A phenylalanine on a helix, flanked by valine, alanine and leucine side chains, marks the binding site on this target, a PRC-barrel domain-containing protein. Beside it runs the open edge of a β-strand.

Target sequence: MVETKVRAADIVGKQIISEETGRKFGMVSNVDFVSESGELLNIIVEQPTKHLGELNLKTDERGKTLIPFSAVKSVGDFVIISENELI

Starting minibinder, 90 residues: MRLEANVRDSTGRPARVSAEIEIVRRERVGRNLYVALRLDLDVDGRRSRAAIQRLPFGGQWIVFAEGPDASAIEAFLDENFDEIEALLAQ

This is the structural model for those sequences.
């Protein structure tokens, strides 16, 4: 069952999976919140796989890969993202 | 948009919460609707912030709230669930 309201803190540690390919991208390390503008929440990835590296996504100041929440399709036992929503 | 409610936090303490809610993104791409909200909140006189992002492929929305008033903010969102869902469904 998929909850309607999901707390960002509750997605930490979930595995990140591609909808299109079924490949693993890594695990959610944390969620980045842009408080001044209220724009763009990012997932910070830990244990990134080579498949994630191939996407050339932005990184934070520590070098960790960021996945924009606009790419997230659903959250359940896994975080499902769409590669088509990534540039 | 402004919403207000009297709620109880996770420890049962009453709190008066008000929020100014701004839509910072609303974009339709095909069948997907992308909505992001910024919430500037007051919890018993303390300023706080939250963000809500609708997931594009379903009715789920992700809530990001931090700080000592997070549980009161969660109760406030539950109290105003229908109003917030209506914003996210547009």
């Amino acid at each position: 069952m998929v909850e309607t309201k999901v707390r960002a803190a509750d997605i930490v540690g979930k595995q990140i999976i591609s909808e299109e390919t079924g490949r693993k991208f890594g695990m959610v390390s944390n969620v980045d919140f842009v408080s001044e503008s209220g724009e763009l929440l990012n997932i910070i990835v830990e244990q990134p796989t080579k498949h994630l590296g191939e996407l050339n996504l932005k990184t934070d100041e520590r070098g960790k890969t960021l996945i924009p929440f606009s790419a997230v399709k659903s959250v359940g036992d896994f975080v499902i993202i769409s590669e088509n929503e990534l540039i | 948009m402004r919403l207000e409610a009297n709620v109880r936090d996770s420890t049962g303490r009453p709190a008066r919460v008000s929020a100014e809610i701004e839509i910072v993104r609303r974009e339709r791409v095909g069948r997907n609707l992308y909505v992001a909200l910024r919430l500037d909140l007051d919890v018993d006189g303390r300023r706080s912030r939250a963000a809500i992002q609708r997931l594009p492929f379903g009715g789920q929305w992700i809530v990001f709230a931090e700080g000592p008033d997070a549980s009161a903010i969660e109760a406030f969102l539950d109290e105003n669930f229908d109003e917030i869902e209506a914003l996210l469904a547009q």

The phenylalanine is target F69. The binder's fifth strand pairs with the target's open edge, W61 and V63 making backbone hydrogen bonds to target T4, V6 and A8, while binder I62 faces F69. All structures here are predictions, and each outcome is computed from the modelled interface rather than measured. Every mutant is built from, and compared with, the best design so far, called the reference.

## Mutant 1: positions 27, 58 and 64

With E27->K, G58->S and F64->Y, the binder comes out ahead in the prediction. Neither E27 on strand 2 nor G58 in a loop has a lasting contact with the target. K27 now forms a salt bridge with target E85, which a glutamate would tend to repel, and S58 makes a backbone hydrogen bond with target K73 while resting against S74. Y64, on strand 5, keeps the old ring's contacts with target A8 and F33. The new polar contacts plausibly help, though no single mutation can be credited. All three are carried forward in the new reference.

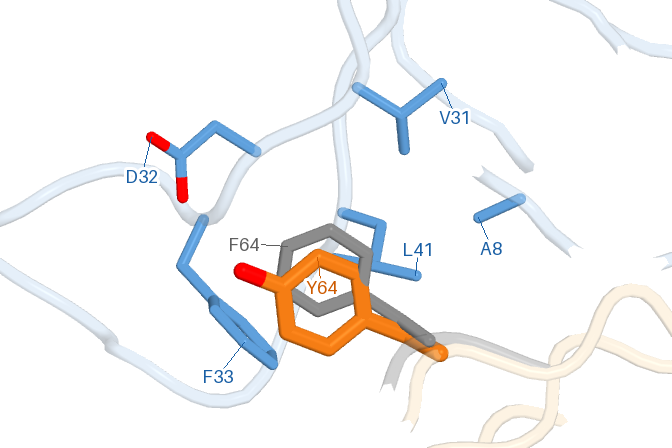
F64->Y near target A8, V31 and F33, with the old side chain gray, the new one orange and target residues blue. In every panel, a dashed line is a polar contact in that particular model; the text follows the consensus of the predictions, so the two can differ.

## Mutant 2: positions 57, 60 and 61

Combining F57->Q, Q60->I and W61->D leaves predicted binding about the same. In the loop, Q57 only grazes target K73, against which F57 lies. I60 loses the glutamine's hydrogen bond to the target V75 backbone but makes nonpolar contact with V6 and V75. D61 brings its negative charge close to target E3, yet keeps the strand pairing, which uses backbone atoms. The binder shifts, and gains may offset losses. The reference stands.

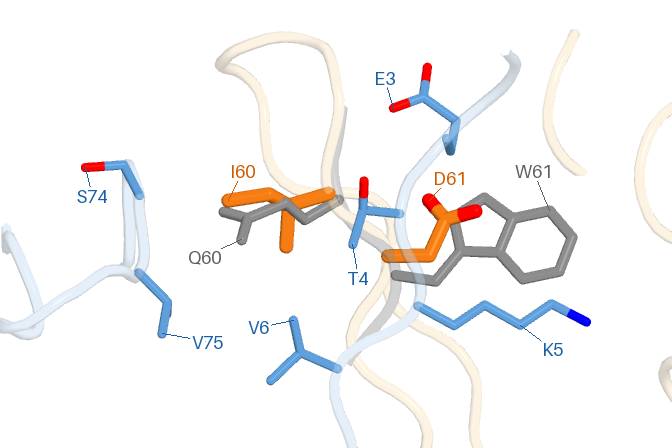
Q60->I and W61->D beside target E3, K5, V6 and V75.

## Mutant 3: position 62

I62->R is predicted to weaken binding greatly. The isoleucine sits among target V6, A8, F69 and V75, whereas the arginine mutant cannot be placed reliably on the target. The likely cause is the cost of burying a long, charged side chain in a nonpolar pocket with no counter-charge. I62 stays.

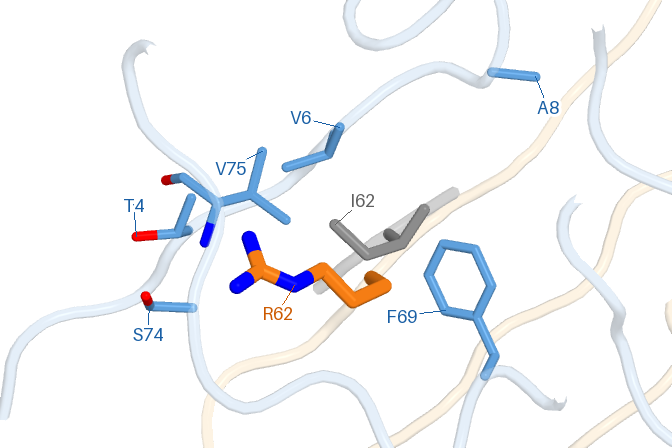
I62->R among target V6, A8, F69 and V75.

## Mutant 4: positions 24 and 59

The pair V24->R and G59->H is predicted to strengthen binding. On strand 2, V24 merely touches target E39; arginine keeps that contact and adds a salt bridge, a natural match for an acidic neighbor. H59, on strand 5, brushes target T4, where glycine has no regular partner. Binder R38 and Q53 also gain hydrogen bonds to the target backbone at S37 and L40. The contributions cannot be separated, and both mutations enter the reference.

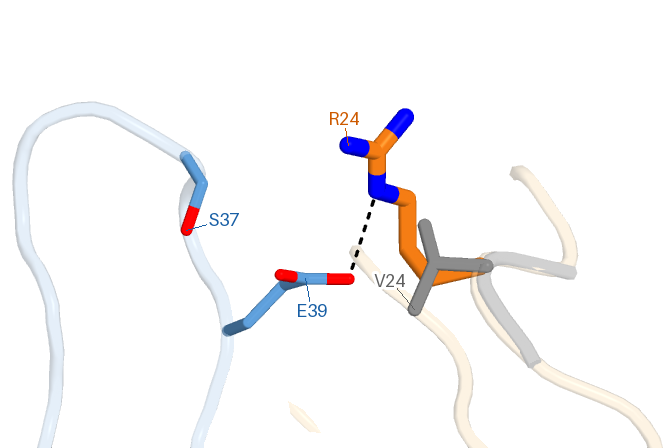
V24->R beside target S37 and E39.

## Mutant 5: positions 29 and 77

A mutant carrying V29->H and L77->D comes out behind in the prediction. V29, on strand 2, lies against target E85, while histidine only skims I87. On the binder's helix, D77 turns a faint contact with target K5 into a salt bridge. That bridge is evidently not enough, perhaps because the V29 contact is lost or because aspartate suits a helix less well than leucine. Neither mutation is kept.

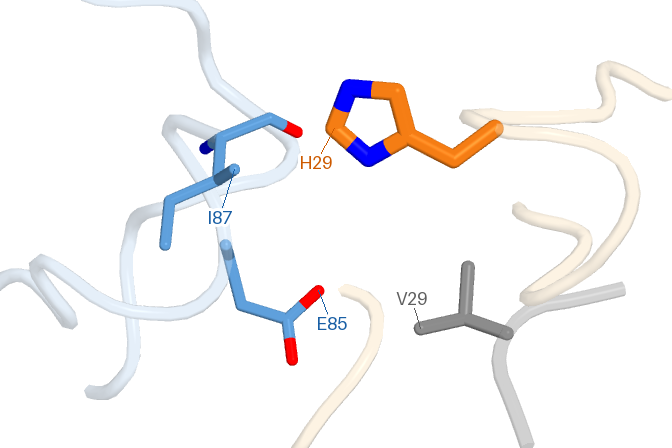
V29->H near target E85 and I87, with the old binder laid onto the new pose.

## Mutant 6: positions 24, 29 and 53

Together, R24->V, V29->M and Q53->G finish level with the reference in the prediction. Position 24 loses its salt bridge to target E39, and position 29 its contact with E85. On strand 4, glycine cannot reproduce the hydrogen bond from Q53 to the target L40 backbone. The binder shifts, however, and its Y34 now hydrogen-bonds to the backbone of target G38 and L40, which may compensate. The reference is unchanged.

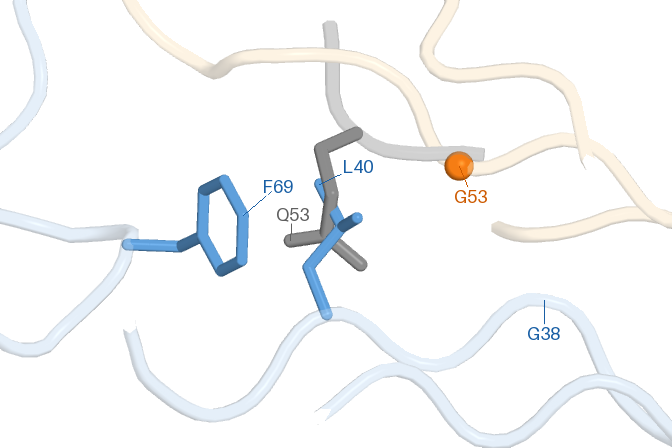
Q53->G near target G38, L40 and F69.

## Mutant 7: position 64

On its own, Y64->M is predicted to weaken binding. The tyrosine contacts target A8, V31, F33 and L40, and methionine reaches all of these except V31. A broad, rigid ring probably covers this nonpolar patch better than a slender, flexible chain. Y64 is retained.

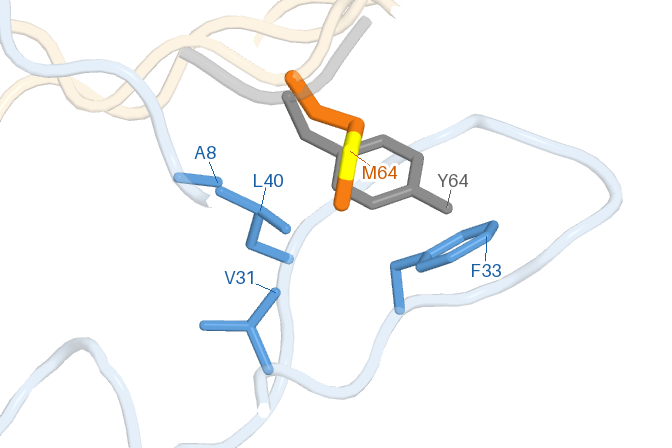
Y64->M against target A8, V31, F33 and L40.

## Mutant 8: positions 49 and 60

R49->S with Q60->G falls far behind in the prediction. R49, on strand 4, hydrogen-bonds to the backbone of target S35, while the short serine only grazes F33. Q60 lies against target V2 and V75 and hydrogen-bonds to the backbones of E3 and V75, linking separate stretches of the target chain. Glycine is left with a faint touch on T4, and the binder shifts. Either loss could matter, and both mutations are dropped.

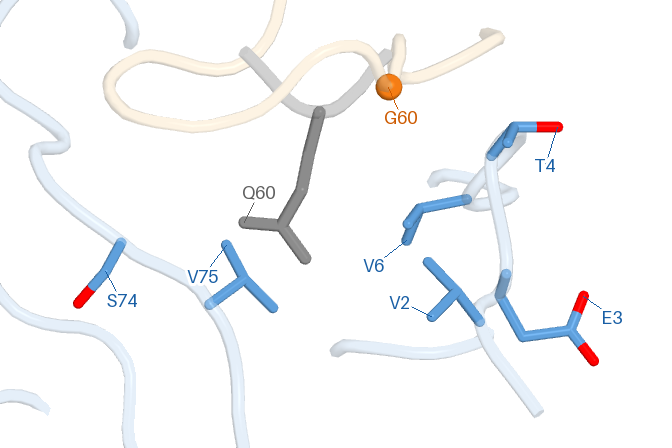
Q60->G near target V2, E3, T4 and V75.

## Mutant 9: positions 27 and 62

Introducing K27->Y and I62->W is predicted to weaken binding severely. In the reference, K27 pairs with target E85 and I62 fills the pocket beside F69; the mutant has no dependable bound arrangement. Tryptophan is hydrophobic but may be too bulky for the pocket, and tyrosine cannot form the salt bridge. The blame cannot be divided, and the reference remains.

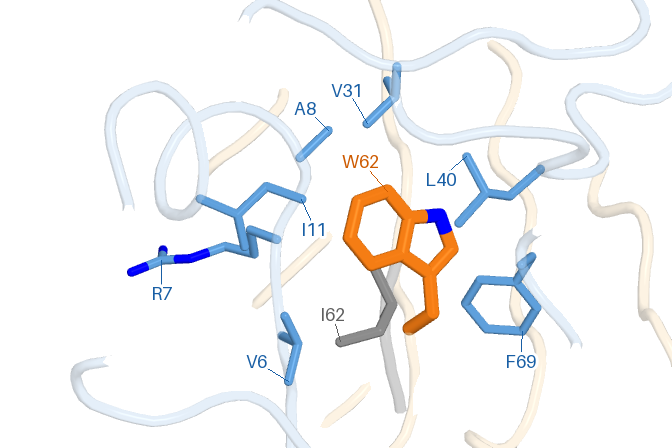
I62->W among target V6, A8, I11, L40 and F69.

## Mutant 10: position 81

The single mutation F81->V comes out far behind in the prediction. F81 reaches from the binder's helix to target T4, while valine makes no lasting contact. Binder R38 also loses its hold on target S37, and I62 its contact with V75. So large an effect suggests that the ring may also brace the binder around the paired strands. F81 stays.

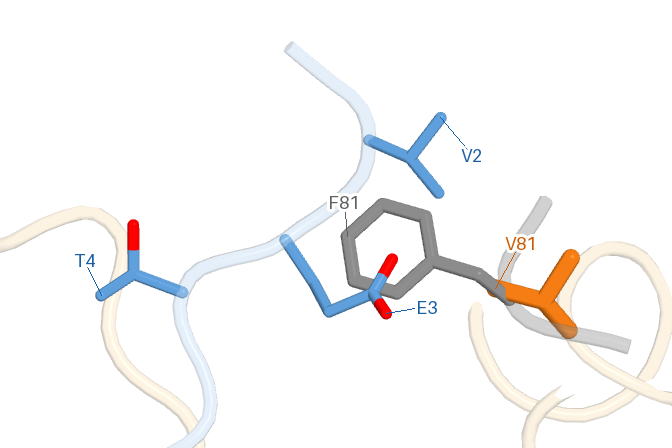
F81->V near target V2, E3 and T4.

## Mutant 11: position 27

K27->R is predicted to weaken binding. Both side chains form a salt bridge with target E85, so the local contact does not explain the result. Contacts rearrange elsewhere, with binder Y34 leaving target F69, for example. Conserving a charge need not conserve an interface, and the lysine is kept.

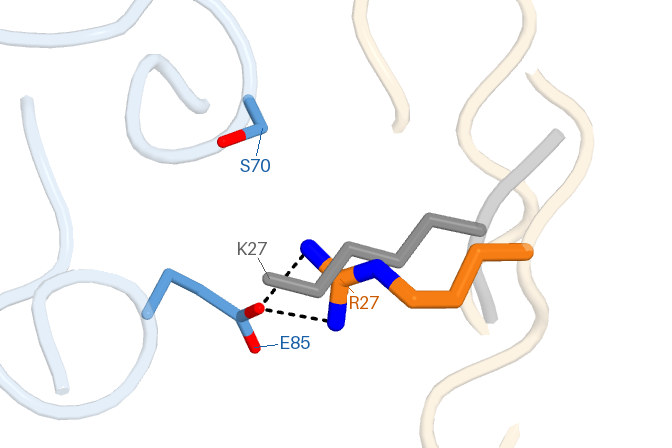
K27->R beside target S70 and E85.

## Mutant 12: positions 55 and 60

With L55->F and Q60->M, predicted binding weakens sharply. On strand 4, L55 lies along target V72, K73 and S74, whereas the larger phenylalanine meets F69, V72 and V75. M60 touches target T4 and V6 but has no amide to hydrogen-bond with the E3 and V75 backbones. Binder S58 also loses a hydrogen bond to target K73. Crowding and lost polar contacts are both plausible causes, and neither mutation is adopted.

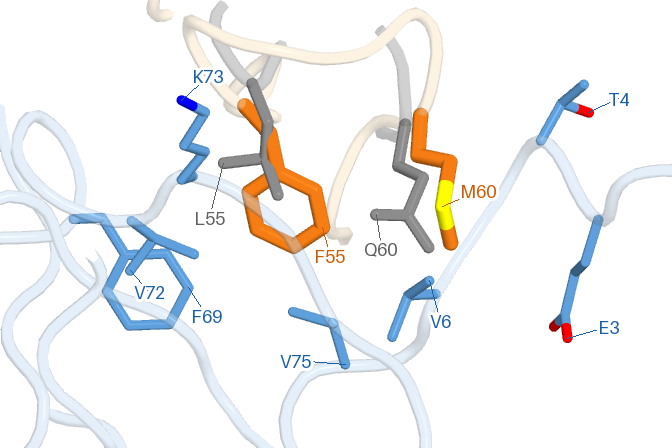
L55->F and Q60->M near target T4, V6, F69, V72 and V75.

## Mutant 13: position 53

Q53->N comes out ahead in the prediction. Asparagine, shorter by one methylene group, keeps both the contact with target L40 and the hydrogen bond to its backbone, but no longer touches F69. No added contact accounts for the gain; a shorter amide may simply make the same bond with less loss of flexibility. This mutant becomes the reference.

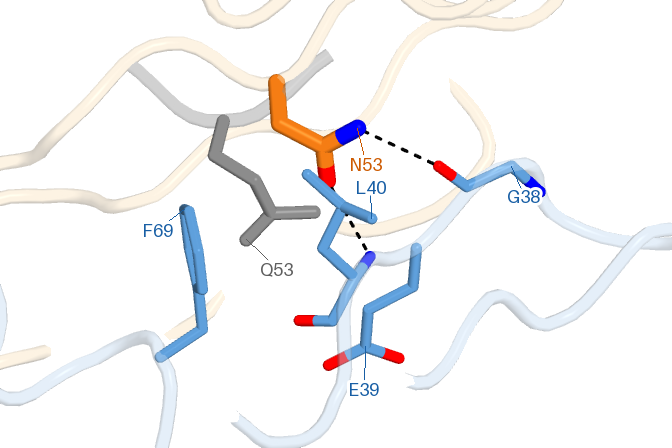
Q53->N beside target G38, E39, L40 and F69.

## Mutant 14: positions 27 and 60

Pairing K27->R with Q60->G puts the design far behind in the prediction. In this reference K27 only brushes target S70, and arginine finds no regular partner. G60 again gives up the glutamine's contacts with target V2, E3 and V75. The resemblance to mutant 8 points toward position 60, although K27->R is itself unfavorable in mutant 11. Both are discarded.

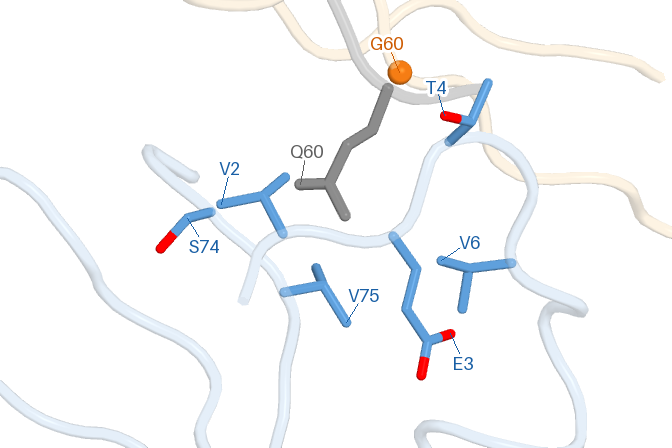
Q60->G beside target V2, E3, T4 and V75.

## Mutant 15: positions 57 and 81

F57->N and F81->H are together predicted to weaken binding. N57 still lies against target K73, but H81 lacks the phenylalanine's contact with T4. That loss echoes mutant 10, though a cost from N57 cannot be excluded. The reference keeps both phenylalanines.

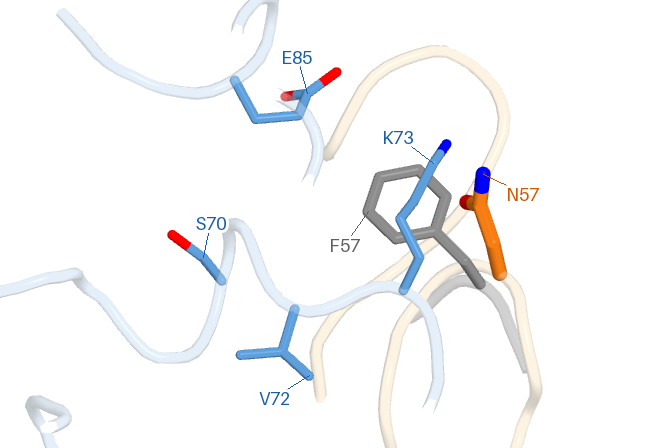
F57->N near target S70, V72, K73 and E85.

## Mutant 16: positions 5, 10 and 57

The combination A5->G, S10->A and F57->N comes out behind in the prediction. Position 5, on strand 1, and position 10, in a loop, have no lasting target contact before or after, and N57 preserves the contact with target K73. Elsewhere, binder A51 leaves target F33, and binder E74 loses its salt bridge to target R7. The mutated residues' contacts offer no explanation; glycine might loosen the strand, or asparagine might cover K73 less well than a ring. None is carried forward.

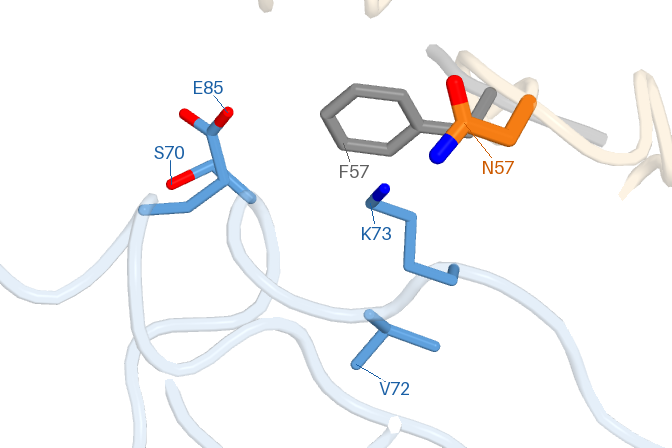
F57->N with target K73 and nearby S70, V72 and E85.

## Mutant 17: positions 57, 62 and 64

F57->E, I62->V and Y64->L make little overall difference to predicted binding. E57 adds a salt bridge with target K73 but approaches the like charge of E19. V62 stays in the pocket, exchanging target V6 for I11 while keeping A8, L40 and F69. L64 retains the tyrosine's contacts with target A8 and F33 and adds G38 and L40. Smaller nonpolar side chains thus seem tolerable, at least in this combination. The reference is not replaced.

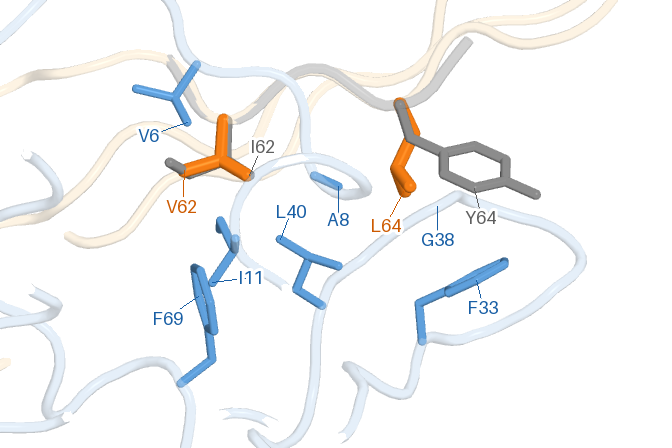
I62->V and Y64->L among target A8, I11, F33, L40 and F69.

## Mutant 18: position 62

I62->T comes out far behind in the prediction. Of the isoleucine's partners, target V6, A8, L40 and F69, threonine keeps only L40, and binder R49 and S58 lose hydrogen bonds to the target backbone. Threonine has nearly the shape of the valine in mutant 17, with a hydroxyl replacing a methyl. Polarity is therefore a likelier problem than size, although the valine comes with other mutations. I62 is retained.

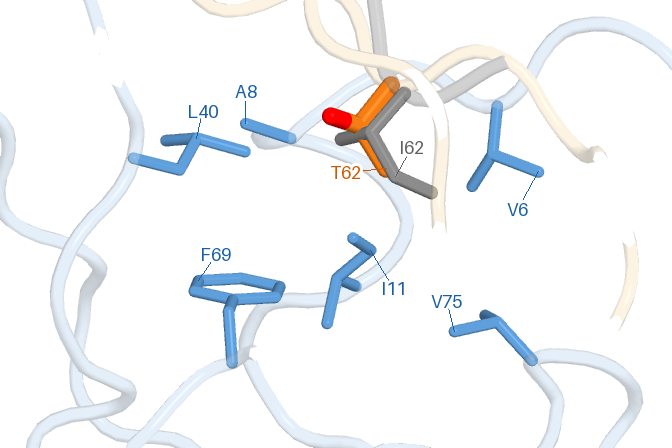
I62->T among target V6, A8, L40 and F69.

## Mutant 19: position 10

By itself, S10->A leaves predicted binding essentially unchanged. Neither side chain at this loop position engages the target, which suggests that the setback in mutant 16 comes from A5->G, F57->N or both. The reference keeps its serine.

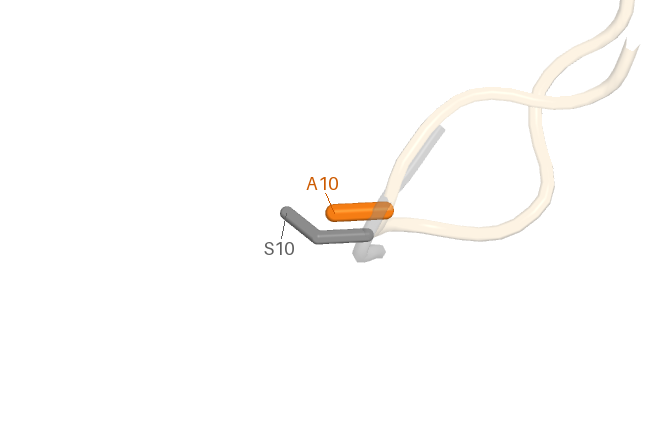
S10->A, with no target residue close enough to be drawn.

## What the target wants

The best design is mutant 13, which carries V24->R, E27->K, Q53->N, G58->S, G59->H and F64->Y. It comes out far ahead of the starting binder in the prediction, and its interface is modelled with confidence.

Final sequence: MRLEANVRDSTGRPARVSAEIEIRRRKRVGRNLYVALRLDLDVDGRRSRAAINRLPFSHQWIVYAEGPDASAIEAFLDENFDEIEALLAQ

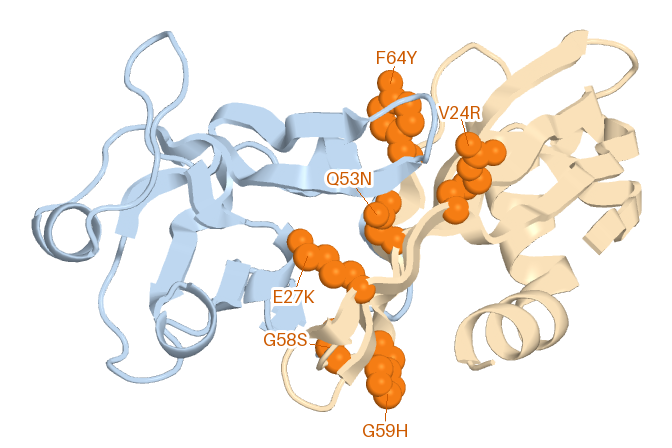
The final complex, with the target pale blue, the binder pale orange and the side chains that differ from the start as orange spheres.

The predictions favor a binder strand whose backbone, at positions 61 and 63, pairs with target T4, V6 and A8. From that strand, position 62 should place a medium-sized aliphatic side chain such as isoleucine among target V6, A8, L40 and F69. An aromatic ring suits position 64, against target A8 and F33, though leucine is tolerated in one combination. The binder's helix supports this core with phenylalanine at 81 on target T4, while the acidic E74 and D78 pair with target R7 and K5.

Around the core, the favored design hydrogen-bonds to the target backbone: binder Q60 to E3 and V75, S58 to K73, N53 to L40 and R49 to S35. Of these choices, only asparagine over glutamine at 53 is tested in isolation. Basic residues at 24 and 27, near target E39 and E85, arrive with predicted gains, but their salt bridges are not steady features of the final model, and lysine is preferred to arginine at 27.

The predictions argue most directly against a charged or polar side chain at 62, valine at 81 and methionine at 64. Combined mutations also cast doubt on tryptophan at 62, glycine or methionine at 60, phenylalanine at 55 and asparagine at 57. Overall, they favor a closely fitted nonpolar center, held in place by strand pairing and surrounded by hydrogen bonds to the target's backbone.